A phenylalanine in a surface loop anchors this site on the PH domain of human spectrin beta chain, non-erythrocytic 2, and a helical minibinder of 64 residues gathers side chains around its ring. All structures here, and all judgments of whether a mutation strengthens, weakens or preserves binding, are computed rather than measured.

Target sequence: QEQMEGMLCRKQEMEAFGKKAANRSWQNVYCVLRRGSLGFYKDAKAASAGVPYHGEVPVSLARAQGSVAFDYRKRKHVFKLGLQDGKEYLFQAKDEAEMSSWLRVVNAAIA

Starting binder: QLSPYELLLRFIDRNPRASRAELERAFQRALRRIGNPKDAALYRFYYEHYVQQRDARRARRAAQ

Predicted structure:
Amino acid sequence: QEQMEGMLCRKQEMEAFGKKAANRSWQNVYCVLRRGSLGFYKDAKAASAGVPYHGEVPVSLARAQGSVAFDYRKRKHVFKLGLQDGKEYLFQAKDEAEMSSWLRVVNAAIA
Amino acid sequence: QLSPYELLLRFIDRNPRASRAELERAFQRALRRIGNPKDAALYRFYYEHYVQQRDARRARRAAQ
């Protein structure tokens, strides 16, 4: 029902079960939200071809939490996504409007 | 000229120990100073996210 896609800059903070992510760098990732899951791809062509970003399977938004990252001051327009399994991501949108749009769609998909 | 997000960050920093009632009053005063309707809507959107996060943190601490 809820759908959205586009390029975001992603930083993984936590792996599942409370472990800090091994690669915590910012990477540009094409994100596709569909059917309550968020898929990651190198770009729009990879998304169309179904070729995942570094073999990553889509993550479920069930019982996830999306929020504005008010405590992260190193970049503007950052929102946080916390997953049920303990994974945590930060996403940077290009501007405030894009950030608010993503958060609305993400939180609607969670509900 | 500060964006609605930057304005809310300043608002947060200026009200670190406000009660919920004090925070709401300060927010309404700040909101009235924003003339552009799209900016005001974004500012309210950010405020609502902030108070939700604040309430959730307080509930977690109270449960511990």

That phenylalanine is the target's Phe70. With Val68 and Met99 it offers a nonpolar surface, bordered by the charges of Arg73, Lys76 and Glu96. The binder surrounds it with Tyr5, Leu8 and Ile12 from helix 1 and Tyr46, His49, Tyr50 and Gln53 from helix 3. Each variant is made from the baseline, meaning the best design so far.

With Tyr46→Ile and His49→Phe, the binder is predicted to be looser than the baseline. Both original helix 3 residues lie against the target's Val68 and Phe70, and Tyr46 also touches Met99 and hydrogen-bonds to Glu96. The variant has no reliable docked arrangement, so its contacts cannot be read, and neither mutation can be blamed alone.

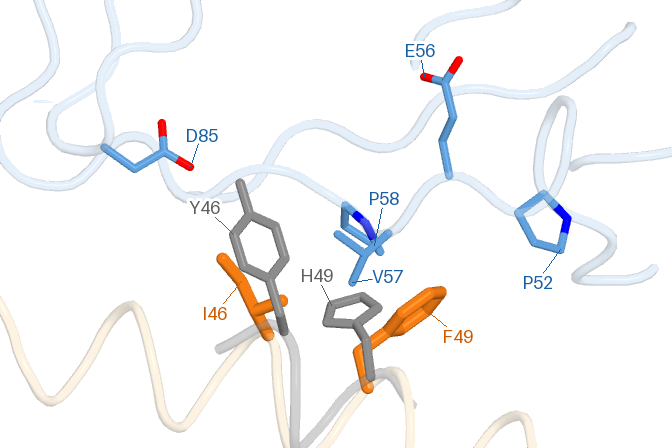
His49→Phe and Tyr46→Ile with the old binder overlaid on the new pose, showing old side chains in gray, new ones in orange and target residues, including Glu56, Val57 and Pro58, in blue. Throughout, dashed lines are the polar contacts of just the one model drawn; some don't hold up in repeat predictions, and the text doesn't count them.

Ser3→Tyr, Tyr5→Thr and Gln53→Ile make what is expected to be a poorer binder. In the baseline, Ser3 hydrogen-bonds to the target's Glu96, Gln53 to the Val68 backbone, and Tyr5 covers much of the nonpolar surface. Removing two polar anchors and a broad ring may explain why the model cannot place this variant with confidence.

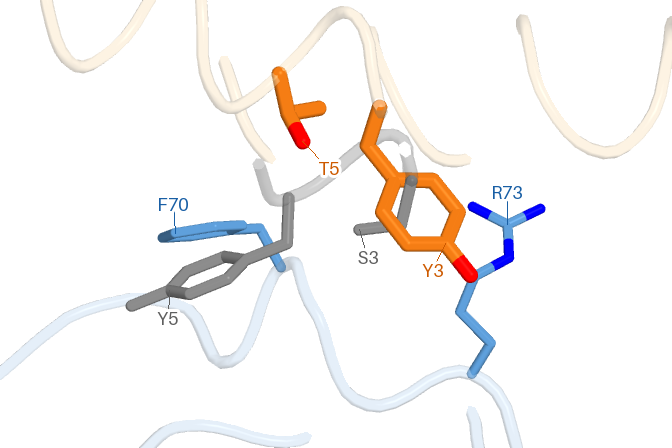
Tyr5→Thr and Ser3→Tyr with target Phe70 and Arg73, the old binder overlaid on the new pose.

Upon Pro4→Tyr, Asp13→Glu and His49→Tyr, the complex is predicted to form less readily. The mutations alter the binder's contact with target Glu96, its salt bridge to Arg73 and its packing against Val68 and Phe70, respectively. All three side chains grow, but the pose is too uncertain to show whether crowding is responsible.

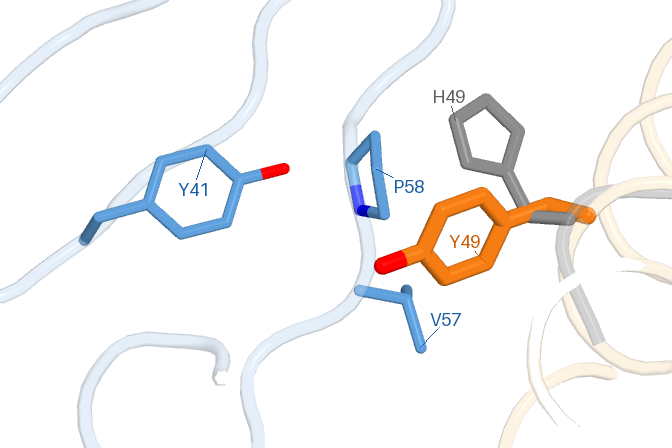
His49→Tyr with target Tyr41, Val57 and Pro58, the old binder overlaid on the new pose.

The variant carrying Glu6→Trp and Tyr50→Met is modelled as looser than the baseline. The binder's Glu6 pairs with target Lys76, while Tyr50 rests on Phe70. Tryptophan cannot supply the charge and methionine has no ring, so either loss could matter. No dependable pose emerges, and the starting design remains the baseline.

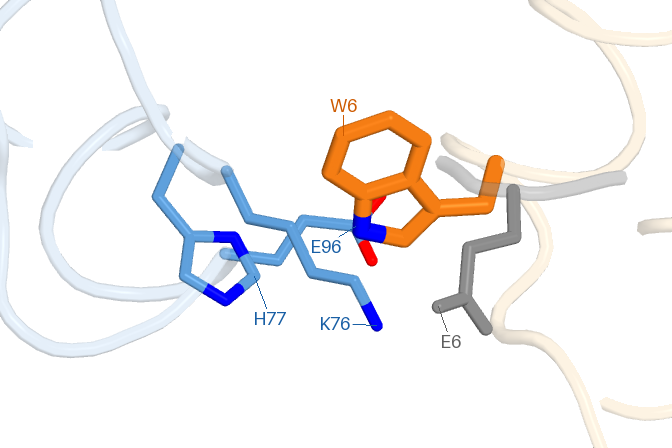
Glu6→Trp with target Lys76, His77 and Glu96.

Leu8→Met and His49→Glu give a far better predicted binder, which becomes the baseline. Met8 keeps the leucine's contact with target Phe70. Glu49 still lies against Val68 and Phe70 but adds a hydrogen bond to the Val68 backbone. Fastening helix 3 to that strand plausibly outweighs some packing lost by the binder's Tyr5 and Phe45, although Met8 may share the credit.

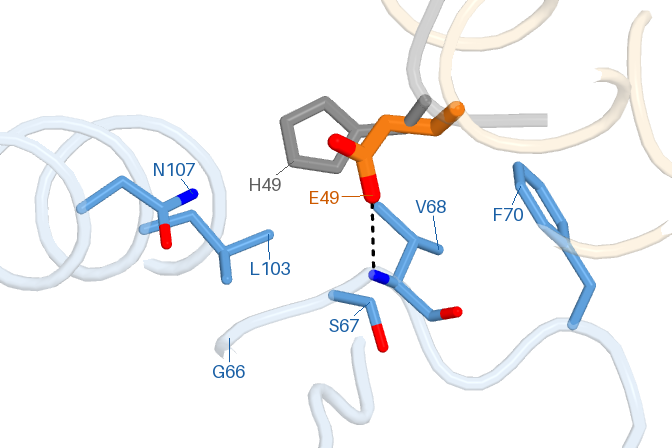
His49→Glu with target Ser67, Val68, Phe70 and Leu103.

Upon Tyr5→Trp and Gln53→Met, the complex is expected to form less readily. Trp5 reaches the target's Val68 but gives up the tyrosine's contacts with His77 and Met99. Met53 touches Phe70 instead of hydrogen-bonding to the Val68 backbone. The binder's Glu49 loses its bond to that backbone too, and Met8 leaves Phe70, suggesting a disturbance across both helices.

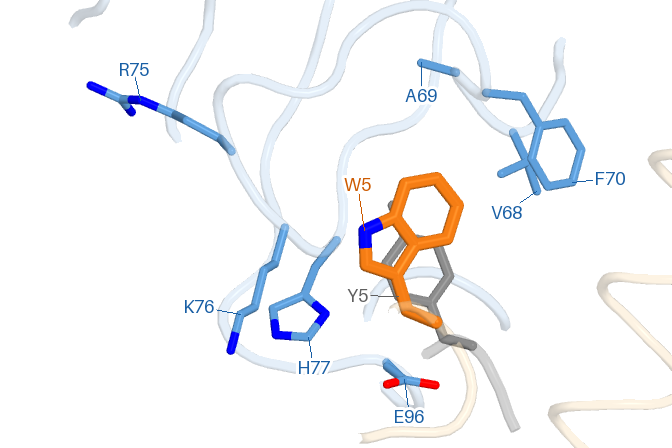
Tyr5→Trp with target Val68, Phe70, Lys76 and Glu96.

With Pro16→Arg, the binder is computed to be slightly tighter, and the mutation is kept. The proline, in the loop after helix 1, has no lasting contact with the target. The arginine sits near target Arg73, where two positive charges should repel, so the contacts do not explain this small gain.

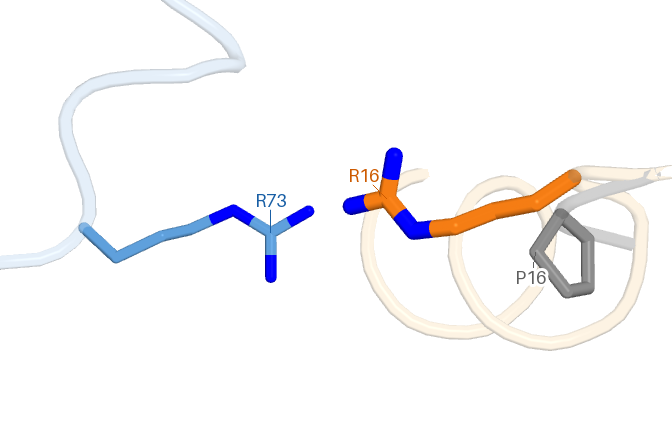
Pro16→Arg with target Arg73.

Asp13→Glu yields a poorer predicted binder than the baseline. On helix 1, Asp13 forms a salt bridge with the target's Arg73, whereas Glu13 finds no steady partner. The charge is unchanged and the side chain is only one methylene longer, which suggests that this pairing depends on reach and geometry as well as charge.

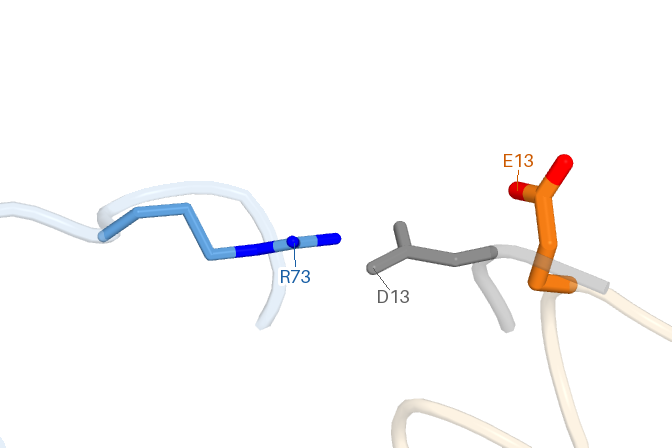
Asp13→Glu with target Arg73.

Upon Leu9→Asp and Ile12→Tyr, the complex is predicted to form far less readily. These helix 1 residues normally lean on the target's Arg73 and Phe70, respectively, and the variant has no trustworthy pose. An aspartate might seem a natural partner for arginine, but it removes nonpolar surface, while tyrosine may be too bulky beside Phe70. The two effects cannot be separated.

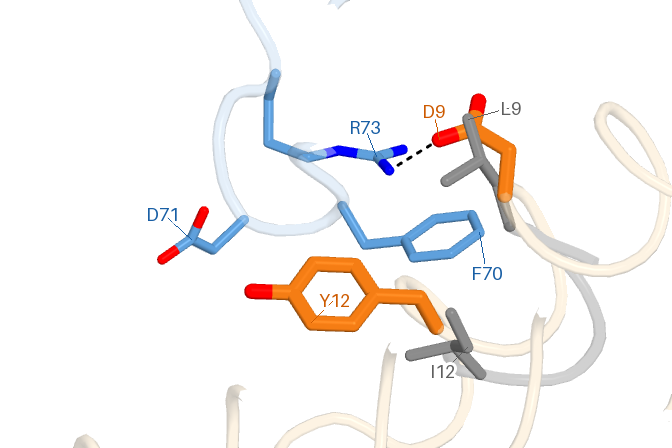
Ile12→Tyr and Leu9→Asp with target Phe70, Asp71 and Arg73.

Combining Glu6→Asp, Leu9→Arg, Phe27→Tyr and Lys38→Glu leaves the modelled binder looser. Asp6 retains the salt bridge to target Lys76, and binder positions 27 and 38 stay out of contact. Arg9 touches Phe70 but brings positive charge next to Arg73, while the binder's Glu49 loses its packing against Val68 and Phe70. Repulsion and lost packing could both contribute.

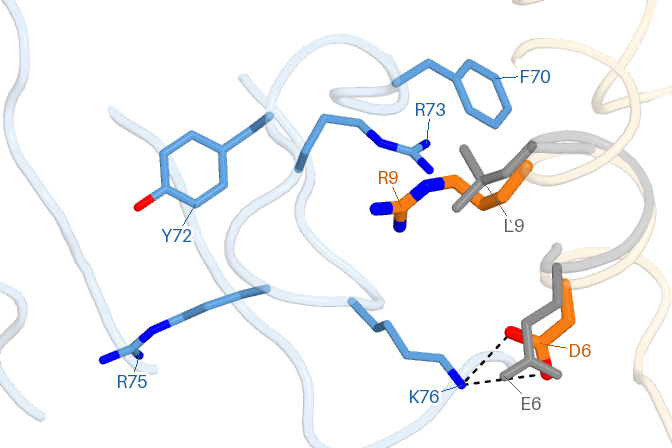
Leu9→Arg and Glu6→Asp with target Phe70, Arg73 and Lys76.

Tyr46→Arg gives a binder predicted to be on par with the baseline, and is not kept. Arginine maintains contact with the target's Val68 and Phe70, presumably through its aliphatic stem, but loses Met99 and Glu96, hydrogen bond included. The binder's Glu6 also loses its salt bridge. Tyr5 makes new contacts with target Val68 and His77, which may compensate.

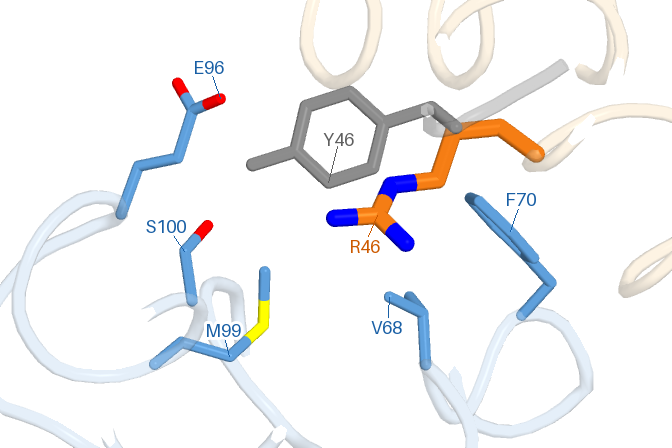
Tyr46→Arg with target Val68, Phe70, Glu96 and Met99.

Upon Leu9→Arg, Glu48→Lys and Glu49→Phe, the computed complex forms less readily. Arg9 again approaches the like charge of target Arg73, and binder position 48 has no steady contact either way. Phe49 cannot make the glutamate's hydrogen bond, and it leaves Val68 and Phe70 for Gly66, Ser67, Leu103 and Asn107. That new packing apparently fails to offset the other changes.

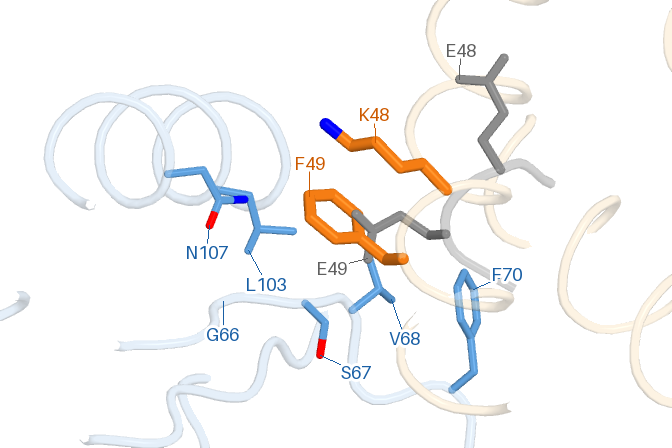
Glu49→Phe and Glu48→Lys with target Ser67, Val68, Leu103 and Asn107.

With Pro4→Ala, Glu6→Asp and Gln52→Val, the binder is expected to be slightly tighter, and all three carry forward. Ala4 only grazes target Glu96, where proline rested against it. Asp6 preserves the Lys76 salt bridge with less packing, and binder position 52 stays off the interface. Tyr5 gains a hydrogen bond to the target's His77 backbone, but poorer variants have that too, so the cause is unclear.

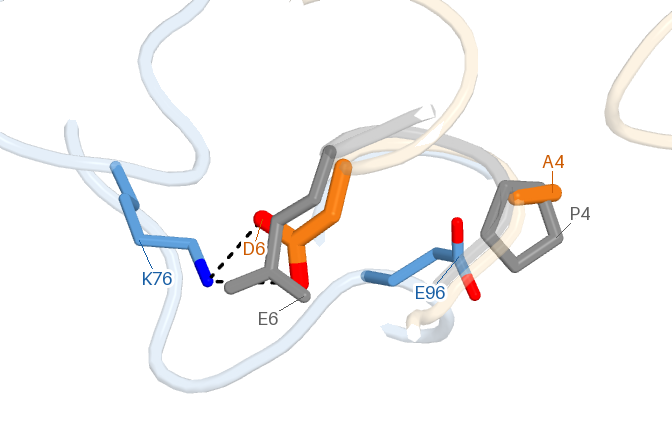
Glu6→Asp and Pro4→Ala with target Lys76 and Glu96.

Ala4→Pro, Leu9→Arg and Arg16→Pro produce a poorer predicted binder. The restored prolines make little or no contact. Arg9 trades the leucine's packing on target Arg73 for contact with Lys76 and hydrogen bonds to the Tyr72 and Arg75 backbones, while the binder's Tyr5 loses its backbone bond to Glu96. Since the helpful Arg16 is also removed, Arg9 cannot take all the blame.

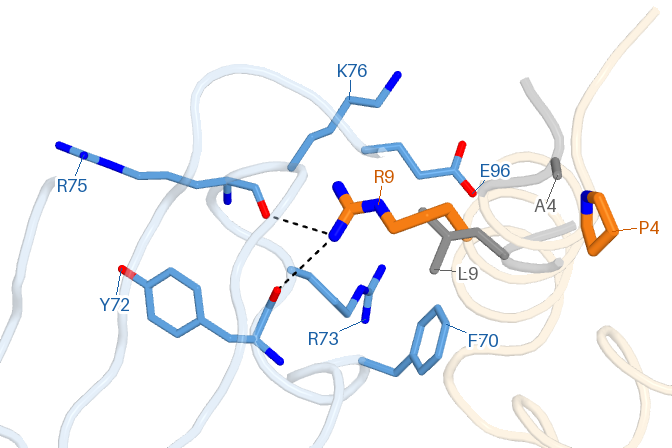
Leu9→Arg and Ala4→Pro with target Tyr72, Arg75, Lys76 and Glu96.

Upon Tyr46→Phe, the complex is predicted to form more readily, making this the baseline. The ring keeps its contacts with the target's Val68, Phe70, Glu96 and Met99, shedding the hydroxyl and its bond to Glu96. A partly buried hydroxyl must give up water, and this bond may not repay that cost. Meanwhile, the binder's Ala4 backbone bonds to Glu96, and Phe45 gains contact with target Ser100 and Arg104.

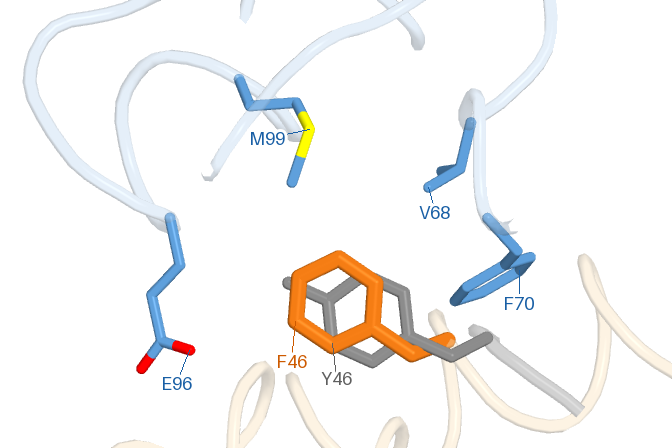
Tyr46→Phe with target Val68, Phe70, Glu96 and Met99.

The variant with Leu23→Val, Glu24→Asp, Ala30→Glu and Asp39→Arg is modelled as slightly tighter and becomes the baseline. The first three lie on helix 2, without steady target contacts. Asp39, on helix 3, sits near the like charge of target Glu96. Arg39 forms no lasting salt bridge, so relief of repulsion is a plausible reason, though it is not tested alone.

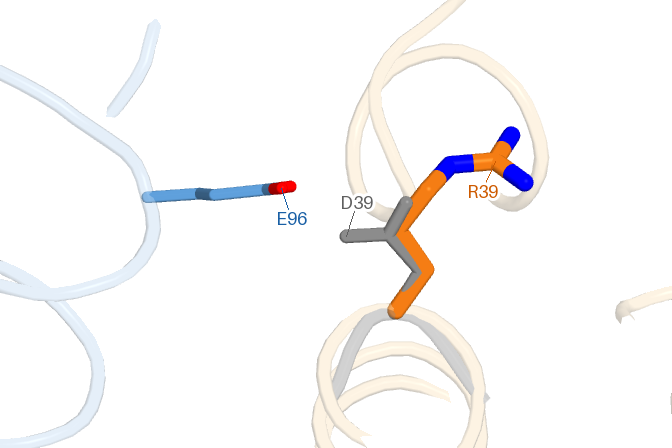
Asp39→Arg with target Glu96.

Glu49→Gln gives a binder expected to match the baseline, so glutamate stays. Glutamine makes the same hydrogen bond to the target's Val68 backbone and the same contacts with Val68 and Phe70. Length and a polar tip therefore seem to matter more here than charge.

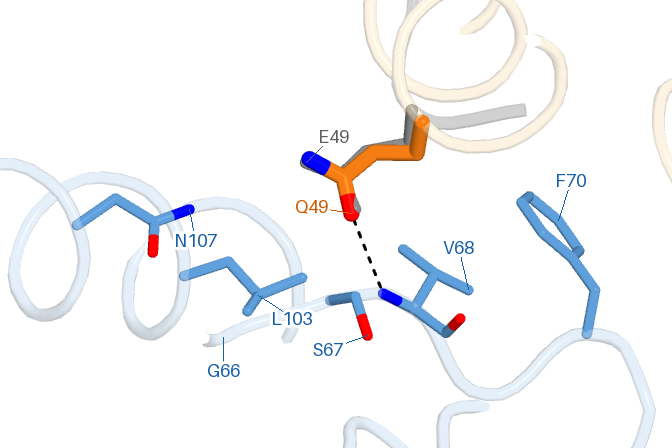
Glu49→Gln with target Ser67, Val68, Phe70 and Leu103.

The best design overall carries Pro4→Ala, Glu6→Asp, Leu8→Met, Pro16→Arg, Leu23→Val, Glu24→Asp, Ala30→Glu, Asp39→Arg, Tyr46→Phe, His49→Glu and Gln52→Val. It is predicted to bind far better than the starting design, with a confidently modelled interface.

Final binder: QLSAYDLMLRFIDRNRRASRAEVDRAFQRELRRIGNPKRAALYRFFYEEYVVQRDARRARRAAQ

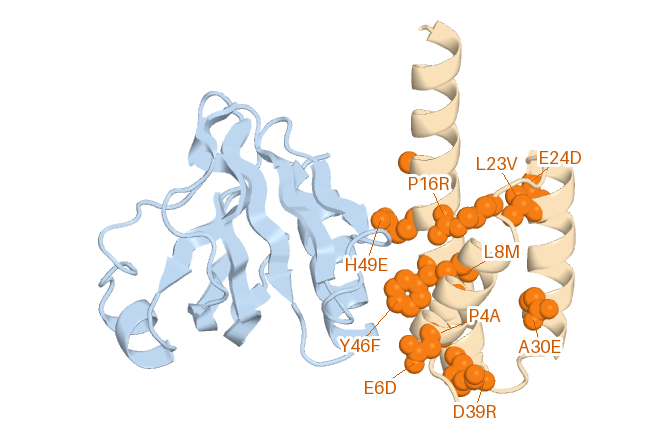
The whole final complex, with the target pale blue, the binder pale orange and side chains that differ from the start as orange spheres.

Against this target, the predictions favor a binder that wraps Phe70 and its neighbours in nonpolar side chains: Met8 and Ile12 from helix 1, and Phe46 and Tyr50 from helix 3. At binder position 46, phenylalanine does best, while arginine merely matches tyrosine. The binder's Tyr5 and Phe45 extend the aromatic contact along the target helix that runs through Glu96 and Arg104.

Around that core, the predictions favor well-placed polar groups: glutamate or glutamine at binder position 49 and glutamine at 53 for the target's Val68 backbone, an acid at 6 for Lys76, and aspartate at 13 for Arg73. The binder's Arg57 adds a salt bridge to target Asp71, and avoiding an acid at position 39, near Glu96, may help.

The clearest thing to avoid is lengthening the binder's Asp13 to glutamate. Other warnings rest on combined mutations and are less certain: every variant that replaces Tyr5 or Gln53, puts phenylalanine or tyrosine at position 49, or swaps Leu9 for a charged residue is predicted to bind less well.